# Mutating a minibinder against a Caudoviricetes coil containing protein

The target is a coil containing protein from unclassified Caudoviricetes, possibly a single domain of it.

Target sequence: MQTTTWQQFYKSFLQVLETTPSYRLGQHFMNMFIYDTSEFTCDEVCKGLWNKTGDQAFTQCFEVINKYQWDVENLPLVNRSK

Starting binder, 93 residues: NYLEEFIEILEKKGESAEKIEKEFKEIIELAKKLAKKGNKEAKAIVLFGEALISYFKIKGYEGKKFLSFEEVKKDPKARKKLEKLLKEYKELQ

Predicted starting complex, target first:
Amino acid sequence: MQTTTWQQFYKSFLQVLETTPSYRLGQHFMNMFIYDTSEFTCDEVCKGLWNKTGDQAFTQCFEVINKYQWDVENLPLVNRSK
Amino acid sequence: NYLEEFIEILEKKGESAEKIEKEFKEIIELAKKLAKKGNKEAKAIVLFGEALISYFKIKGYEGKKFLSFEEVKKDPKARKKLEKLLKEYKELQ
Repeated sequence: MQTTTWQQFYKSFLQVLETTPSYRLGQHFMNMFIYDTSEFTCDEVCKGLWNKTGDQAFTQCFEVINKYQWDVENLPLVNRSK
Repeated sequence: NYLEEFIEILEKKGESAEKIEKEFKEIIELAKKLAKKGNKEAKAIVLFGEALISYFKIKGYEGKKFLSFEEVKKDPKARKKLEKLLKEYKELQ
């Protein structure tokens, strides 16, 4: 299982933001870590996160991290190969 | 509040203040390029990172474990700088 750090998550967010200015922090978090990004079927803790930016996104990202008991130095990258 | 939560997580992991400062300086440099182009999310990251680094410098100066916000408020130098950064951050939101 591949992992990343919160710091690398920020770096990759800024790299995408360079070419896609409307990209959102909550969107990036779900793209990297959450298998089901659907507003209708995703985990309740992830509801609304896709569209959030700034403080609201940051706060909810840590609610997700806390619920899943994730380690910010070993955040589990989602595998979409299947 | 989420600044304190993030610091607490890093402290529990035993991360050094020096490593965190180095990593966030890199992030701030990347974000400044985008902030100059008017990107508000990037500017918010600059201000958050600079507030975080200010907090770590206070810790390094006193040679103690991470200080609570109550303890930081008692140091006039640290309080003034941190308050300025947090005010600018809030105005962006």

The site is mostly helical. Binder helix 1 meets target W6, F58 and F62, helix 2 runs along the target from Q7 to E18, and helix 3 covers target Y10, F13 and L14 and reaches T53. Target K11, D55, D71 and E73 add charge around these hydrophobic surfaces.

All structures and binding changes here are computed, not measured in the lab. Every mutation is in the binder and is made on the working design, the best one so far.

## 1. I27Y and N39G

Binder I27 rests on target Q7 and Y10, and loop residue N39 touches target L17. The predicted change in binding is a large decrease, with no reliable placement of the binder. Tyrosine may crowd the interface, or glycine may loosen the loop; the pair does not separate these effects.

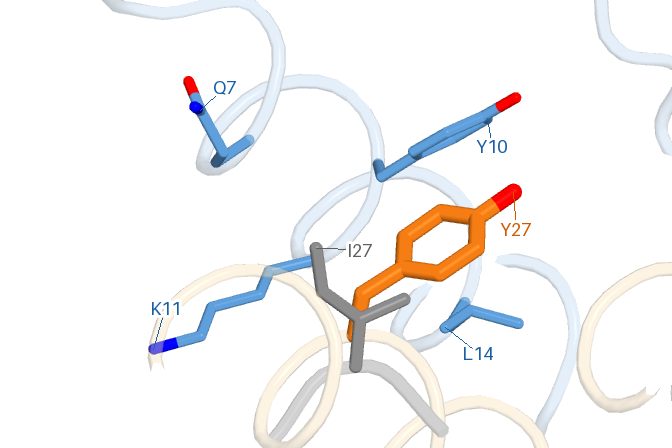
I27Y laid onto the earlier pose, with the old side chain gray, the new one orange and target Q7, Y10, K11 and L14 blue. Throughout, dashed lines are the polar contacts of just the one model drawn; the text goes by what most predictions agree on, which may be fewer bonds.

## 2. F6D and E15I

Binder F6 lies against target W6 and F62, while loop residue E15 touches the like-charged target E73. With both mutations, engagement will likely be severely impaired. The bound arrangement becomes uncertain. Burying aspartate among aromatic rings is a plausible cost, though E15I may contribute.

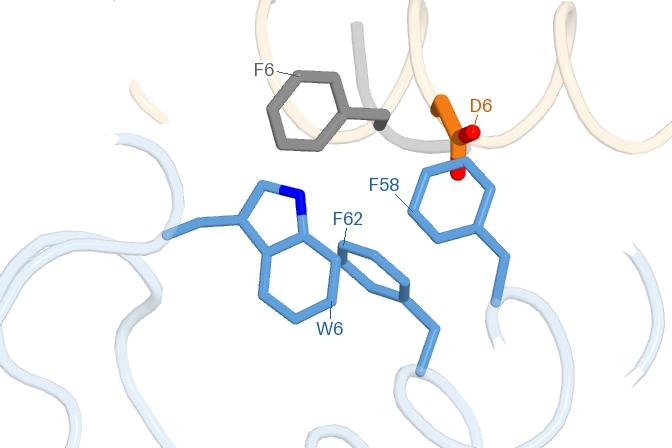
F6D laid onto the earlier pose, beside target W6, F58 and F62.

## 3. Y2F and E41L

Binder Y2 hydrogen bonds to target D55 and contacts F58; E41, in helix 3, lies against target F13 and T53. This mutant is predicted to hold the target far more loosely than the working design does. No dependable complex emerges. Both mutations remove polar groups, and either could be responsible.

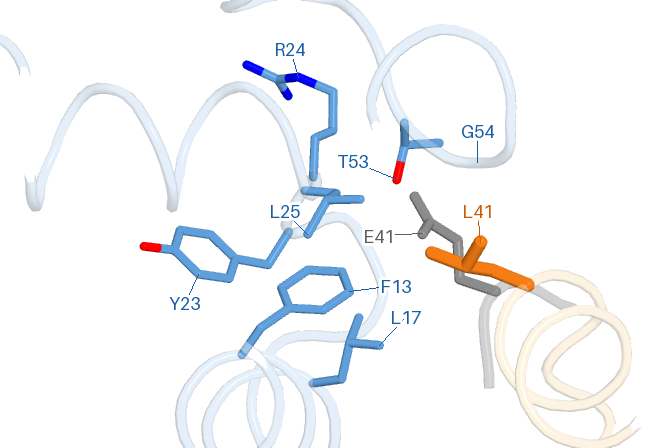
E41L among target F13, L17, Y23, R24, L25, T53 and G54.

## 4. A31Q

Binder A31, in helix 2, sits against target L14. With glutamine here, modelled binding drops sharply, and the binder finds no clear seat. The helices probably approach too closely to admit much more than a methyl group.

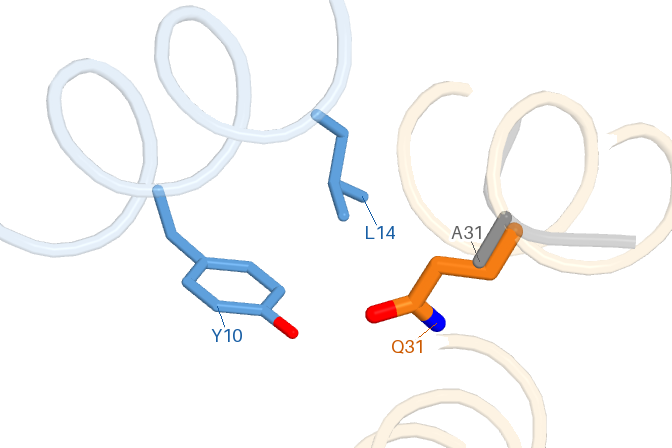
A31Q beside target Y10 and L14.

## 5. E41L

This mutant changes only binder E41, the neighbour of target F13 and T53. Predicted binding deteriorates greatly, leaving no trustworthy contacts. E41L alone is therefore enough to produce a loss like that of mutant 3. Leucine could supply hydrophobic packing, so the carboxylate may be what is missed.

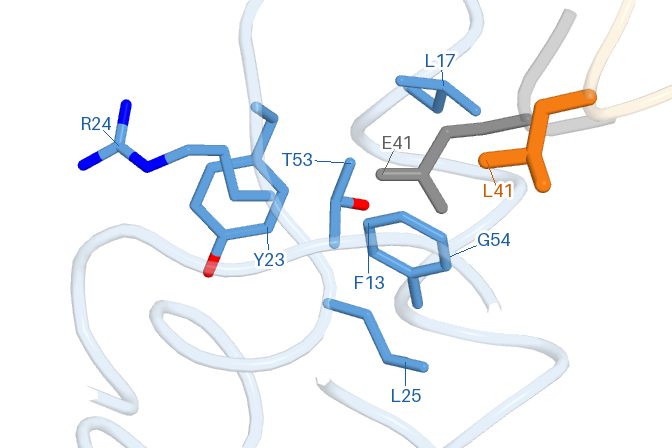
E41L with nearby target residues, including F13 and T53.

## 6. Y2F

Y2F alone removes the helix 1 hydroxyl that bonds to target D55 and retains the ring beside target F58. The computed change in binding is essentially none. Binder F2 still touches target F58 but loses D55, suggesting that this hydrogen bond is dispensable. The working design keeps Y2.

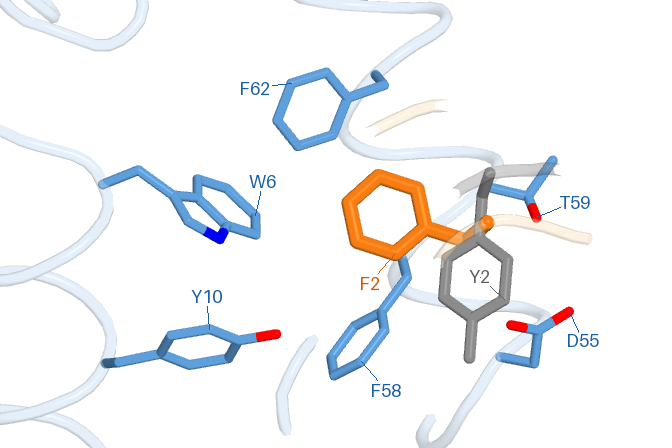
Y2F among target W6, Y10, D55, F58, T59 and F62.

## 7. E15D and E23D

Binder E15 adjoins target E73, and E23, in helix 2, hydrogen bonds to target Q7. If both are shortened, engagement will likely be impaired.

Binder D15 remains near the negative charge of target E73, and D23 touches target Q7 without the hydrogen bond. Binder E41 gains a hydrogen bond to target T53. Lost reach at position 23 may explain the decline, but neither mutation is isolated.

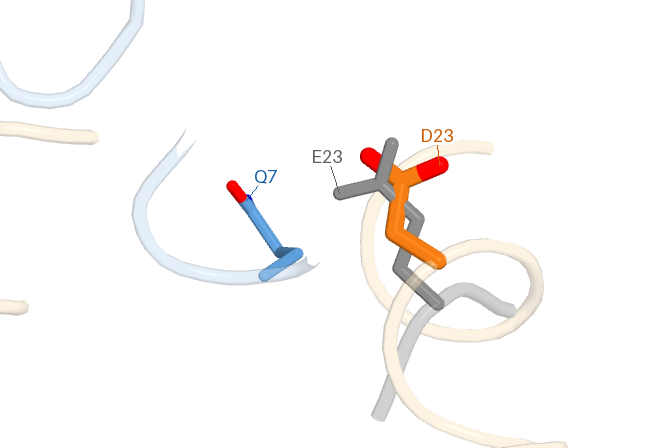
E23D beside target Q7.

## 8. E23T

Threonine replaces binder E23, the hydrogen-bonding partner of target Q7. The expected hold on the target is much looser than the working design's, and the docking is unresolved. Threonine may be too short to bond to target Q7, and its branched side chain also suits helices less well.

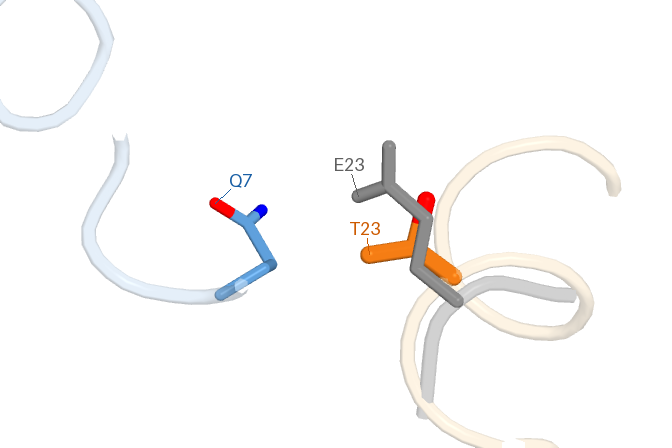
E23T beside target Q7.

## 9. L34A

Binder L34, in helix 2, spans target L14, L17 and E18. On trimming it to alanine, modelled binding falls steeply. No convincing bound structure remains. A methyl group probably leaves too much of this largely hydrophobic patch uncovered.

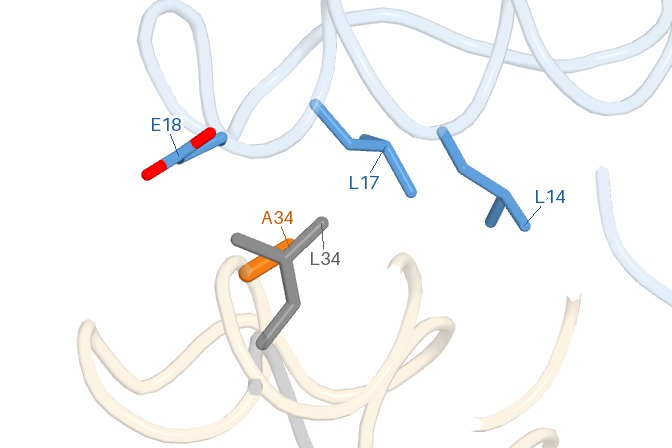
L34A facing target L14, L17 and E18.

## 10. L34M and E41H

Binder L34 covers target L14, L17 and E18, while E41 meets target F13 and T53. Predicted binding deteriorates severely, and the binder's position is uncertain. Methionine preserves hydrophobic character, which makes the lost carboxylate the likelier cause, though either change could matter.

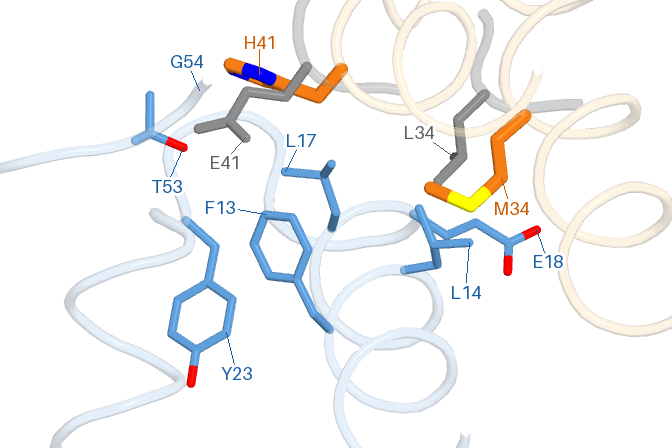
E41H and L34M with target F13, L14, L17, E18, Y23, T53 and G54.

## 11. F24Y

Binder F24, in helix 2, leans on target Q7 and Y10. The predicted change in binding is an increase, and F24Y enters the working design.

Y24 keeps both contacts, with no hydrogen bond to the target evident for its hydroxyl. Elsewhere, binder N39 gains a hydrogen bond to the backbone of target P21. A subtle shift in seating is possible, but the local contacts do not explain the gain.

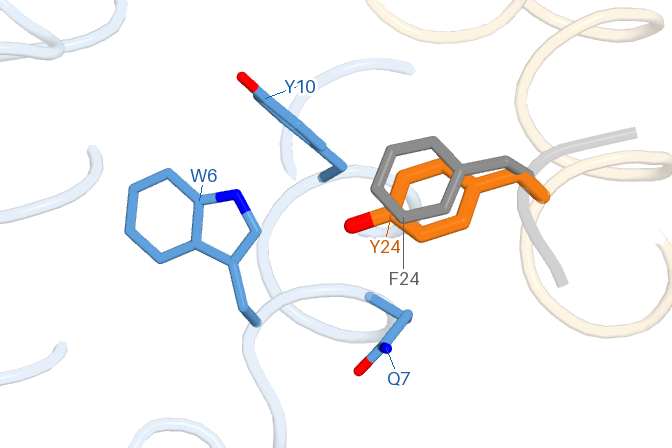
F24Y beside target W6, Q7 and Y10.

## 12. Q93N

The binder's last residue, Q93, now touches target G54 and D55 and bonds to the D55 backbone. With asparagine, engagement will likely be preserved. N93 loses target G54 but keeps the D55 contact and backbone bond, so the shorter amide appears sufficient. The working design retains Q93.

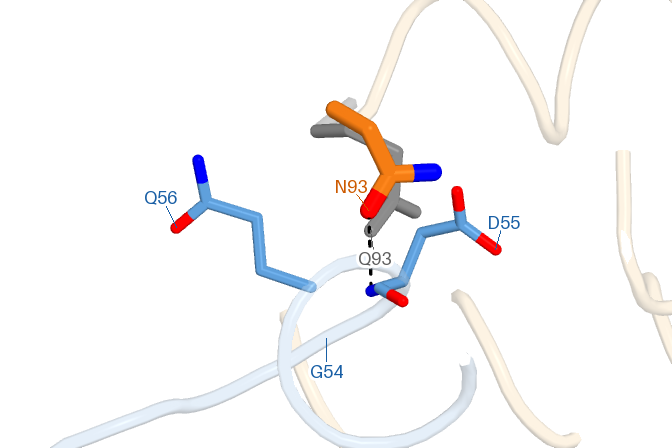
Q93N near target G54, D55 and Q56.

## 13. A42Y

Binder A42, in helix 3, only grazes target L14 and L17. After A42Y, the predicted grip is far weaker than the working design's. The complex cannot be placed with confidence. Sparse contact need not mean spare room, and the ring probably does not fit.

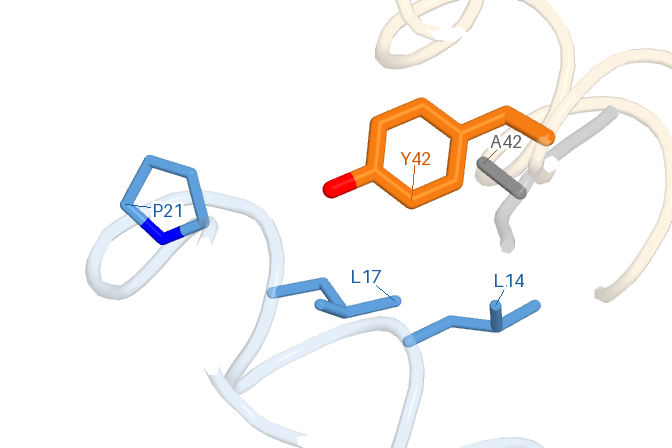
A42Y near target L14, L17 and P21.

## 14. A31L

Leucine adds hydrophobic bulk where binder A31 meets target L14. Modelled binding drops heavily, without a well-defined complex. Since polar glutamine and nonpolar leucine fare alike, size is the likely constraint.

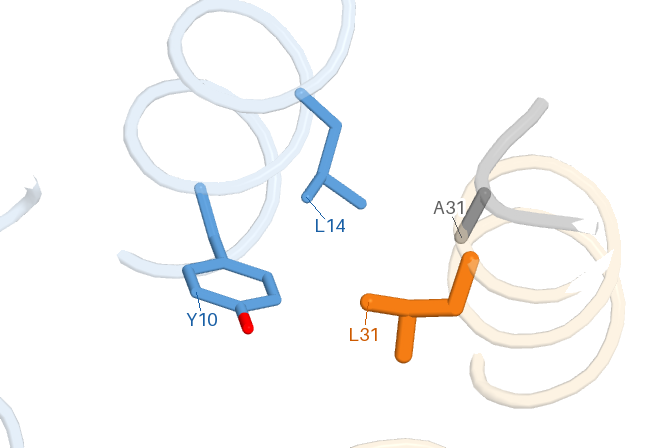
A31L beside target Y10 and L14.

## 15. E41K

In the current working design, binder E41 contacts target F13 and T53 and also hydrogen bonds to the backbone at target L25 and G54. With lysine, computed binding deteriorates greatly, and no reliable contacts can be read. Glutamate can accept hydrogen bonds from backbone NH groups, whereas lysine cannot, which may account for the loss.

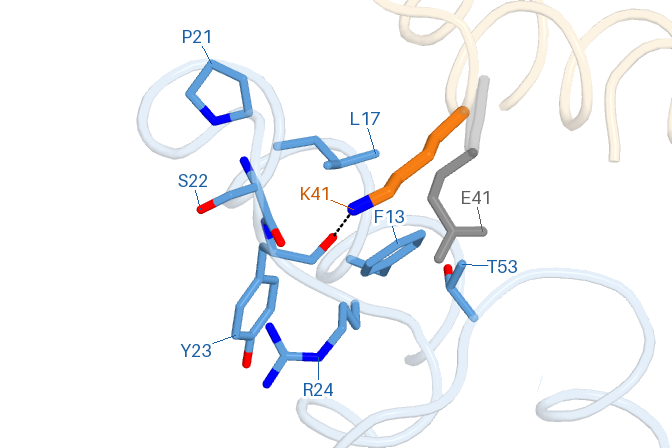
E41K among target F13, L17, P21, S22, Y23, R24 and T53.

## 16. A42G

Glycine removes the methyl of binder A42, which lightly brushes target L14 and L17. The prediction is a large decrease in binding, with an unsettled binding geometry. Such slight contacts hardly explain it; glycine may instead destabilize helix 3. Taken with A42Y, this suggests a need for a small, helix-forming residue.

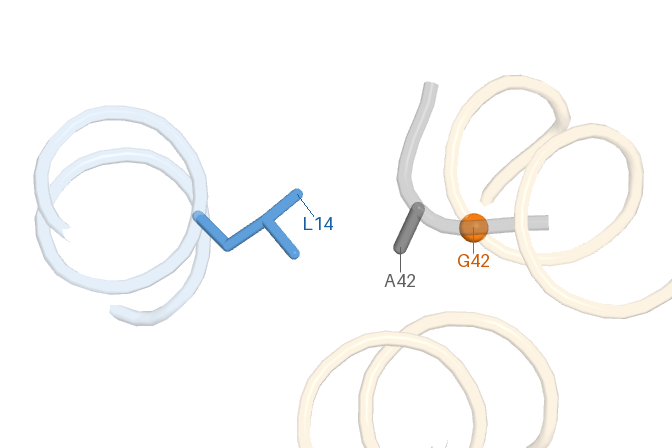
A42G beside target L14.

## 17. E23F and E41D

Binder E23 bonds to target Q7, and E41 to the backbone of target L25 and G54. With this pair, engagement will likely be greatly impaired. No credible arrangement results. Phenylalanine cannot make the first bond and aspartate may fall short of the others, but their shares of the loss are unknown.

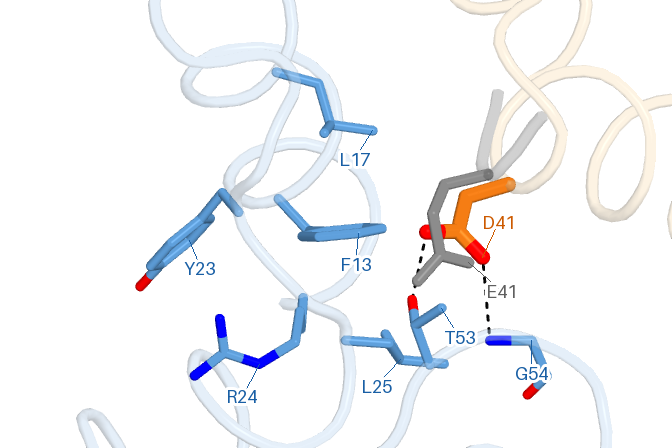
E41D with surrounding target residues, including F13, L25, T53 and G54.

## 18. E15K and A44H

Binder E15 sits near the like charge of target E73, and A44, in helix 3, has no consistent target contact. The mutant is predicted to hold the target more tightly than the working design does, and both mutations are carried forward.

K15 forms a salt bridge with target E73. H44 reaches target G54 and D55 and hydrogen bonds to the D55 backbone. Binder I27 adds contact with target K11, and Q93 gains a hydrogen bond to target D55, although binder E23 now approaches the negative target E73. Turning repulsion into attraction and extending the interface could both help; neither is tested alone.

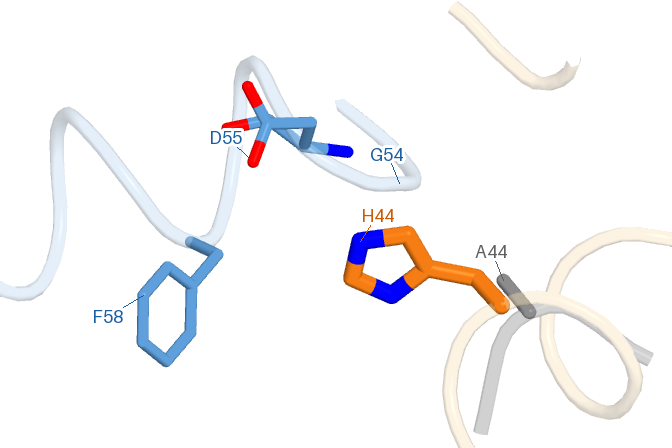
A44H beside target G54, D55 and F58.

## 19. E41L

Leucine again replaces binder E41, which in this background touches target F13 and T53 and bonds to the L25 and G54 backbone. Predicted binding deteriorates sharply.

L41 keeps only target F13. Binder Y2 also loses target T59 and E63, and N39 loses target L17, while I9 picks up target V72. Hydrophobic contact apparently cannot replace the backbone hydrogen bonds, a reading consistent with every substitution tried here.

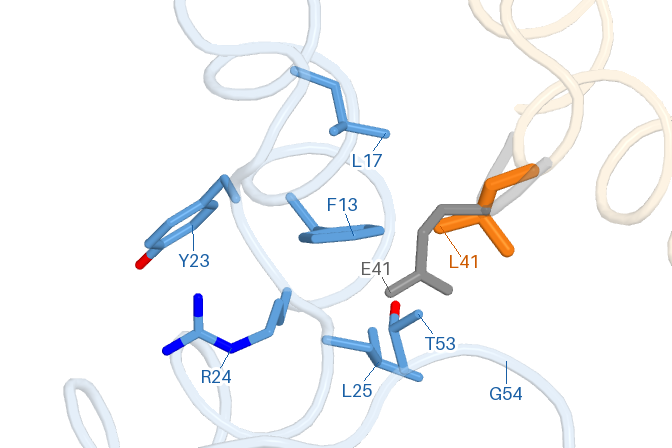
E41L near target F13, L17, Y23, R24, L25, T53 and G54.

## The resulting design

The best design is mutant 18, carrying E15K, F24Y and A44H. Its predicted binding is far better than the start's, and its interface is modelled with confidence.

Final sequence: NYLEEFIEILEKKGKSAEKIEKEYKEIIELAKKLAKKGNKEAKHIVLFGEALISYFKIKGYEGKKFLSFEEVKKDPKARKKLEKLLKEYKELQ

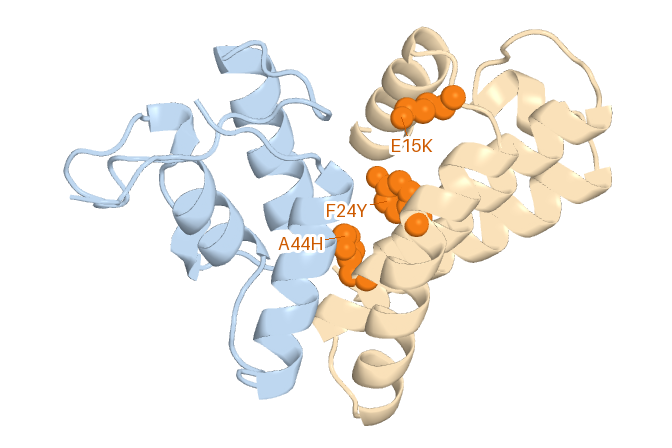
The final complex, with the target pale blue, the binder pale orange and the side chains changed by E15K, F24Y and A44H as orange spheres.

## What this target wants from a binder

The predictions favor a closely fitted hydrophobic face. Binder I27, L30, L34 and I45 cover the target helix bearing Y10, L14 and L17, while binder Y2, F6, I9 and F48 cover the aromatic patch around target F58 and F62. Position 34 appears to need leucine's bulk, and positions 31 and 42 favor alanine. Tyrosine is preferred to phenylalanine at 24, for reasons the contacts leave open.

Around that face, they favor polar side chains with enough reach: glutamate at 41 for the backbone of target L25 and G54, and glutamate at 23 for target Q7. Lysine at 15, opposite target E73, and histidine at 44, against target G54 and D55, are favored as a pair. Position 2 tolerates phenylalanine, and position 93 asparagine.

The changes to avoid, by these predictions, are enlarging A31, putting a large ring or glycine at 42, trimming L34, and replacing E23 or E41. Charge at 6 and extra bulk at 27 are also suspect, though each is seen only alongside another mutation.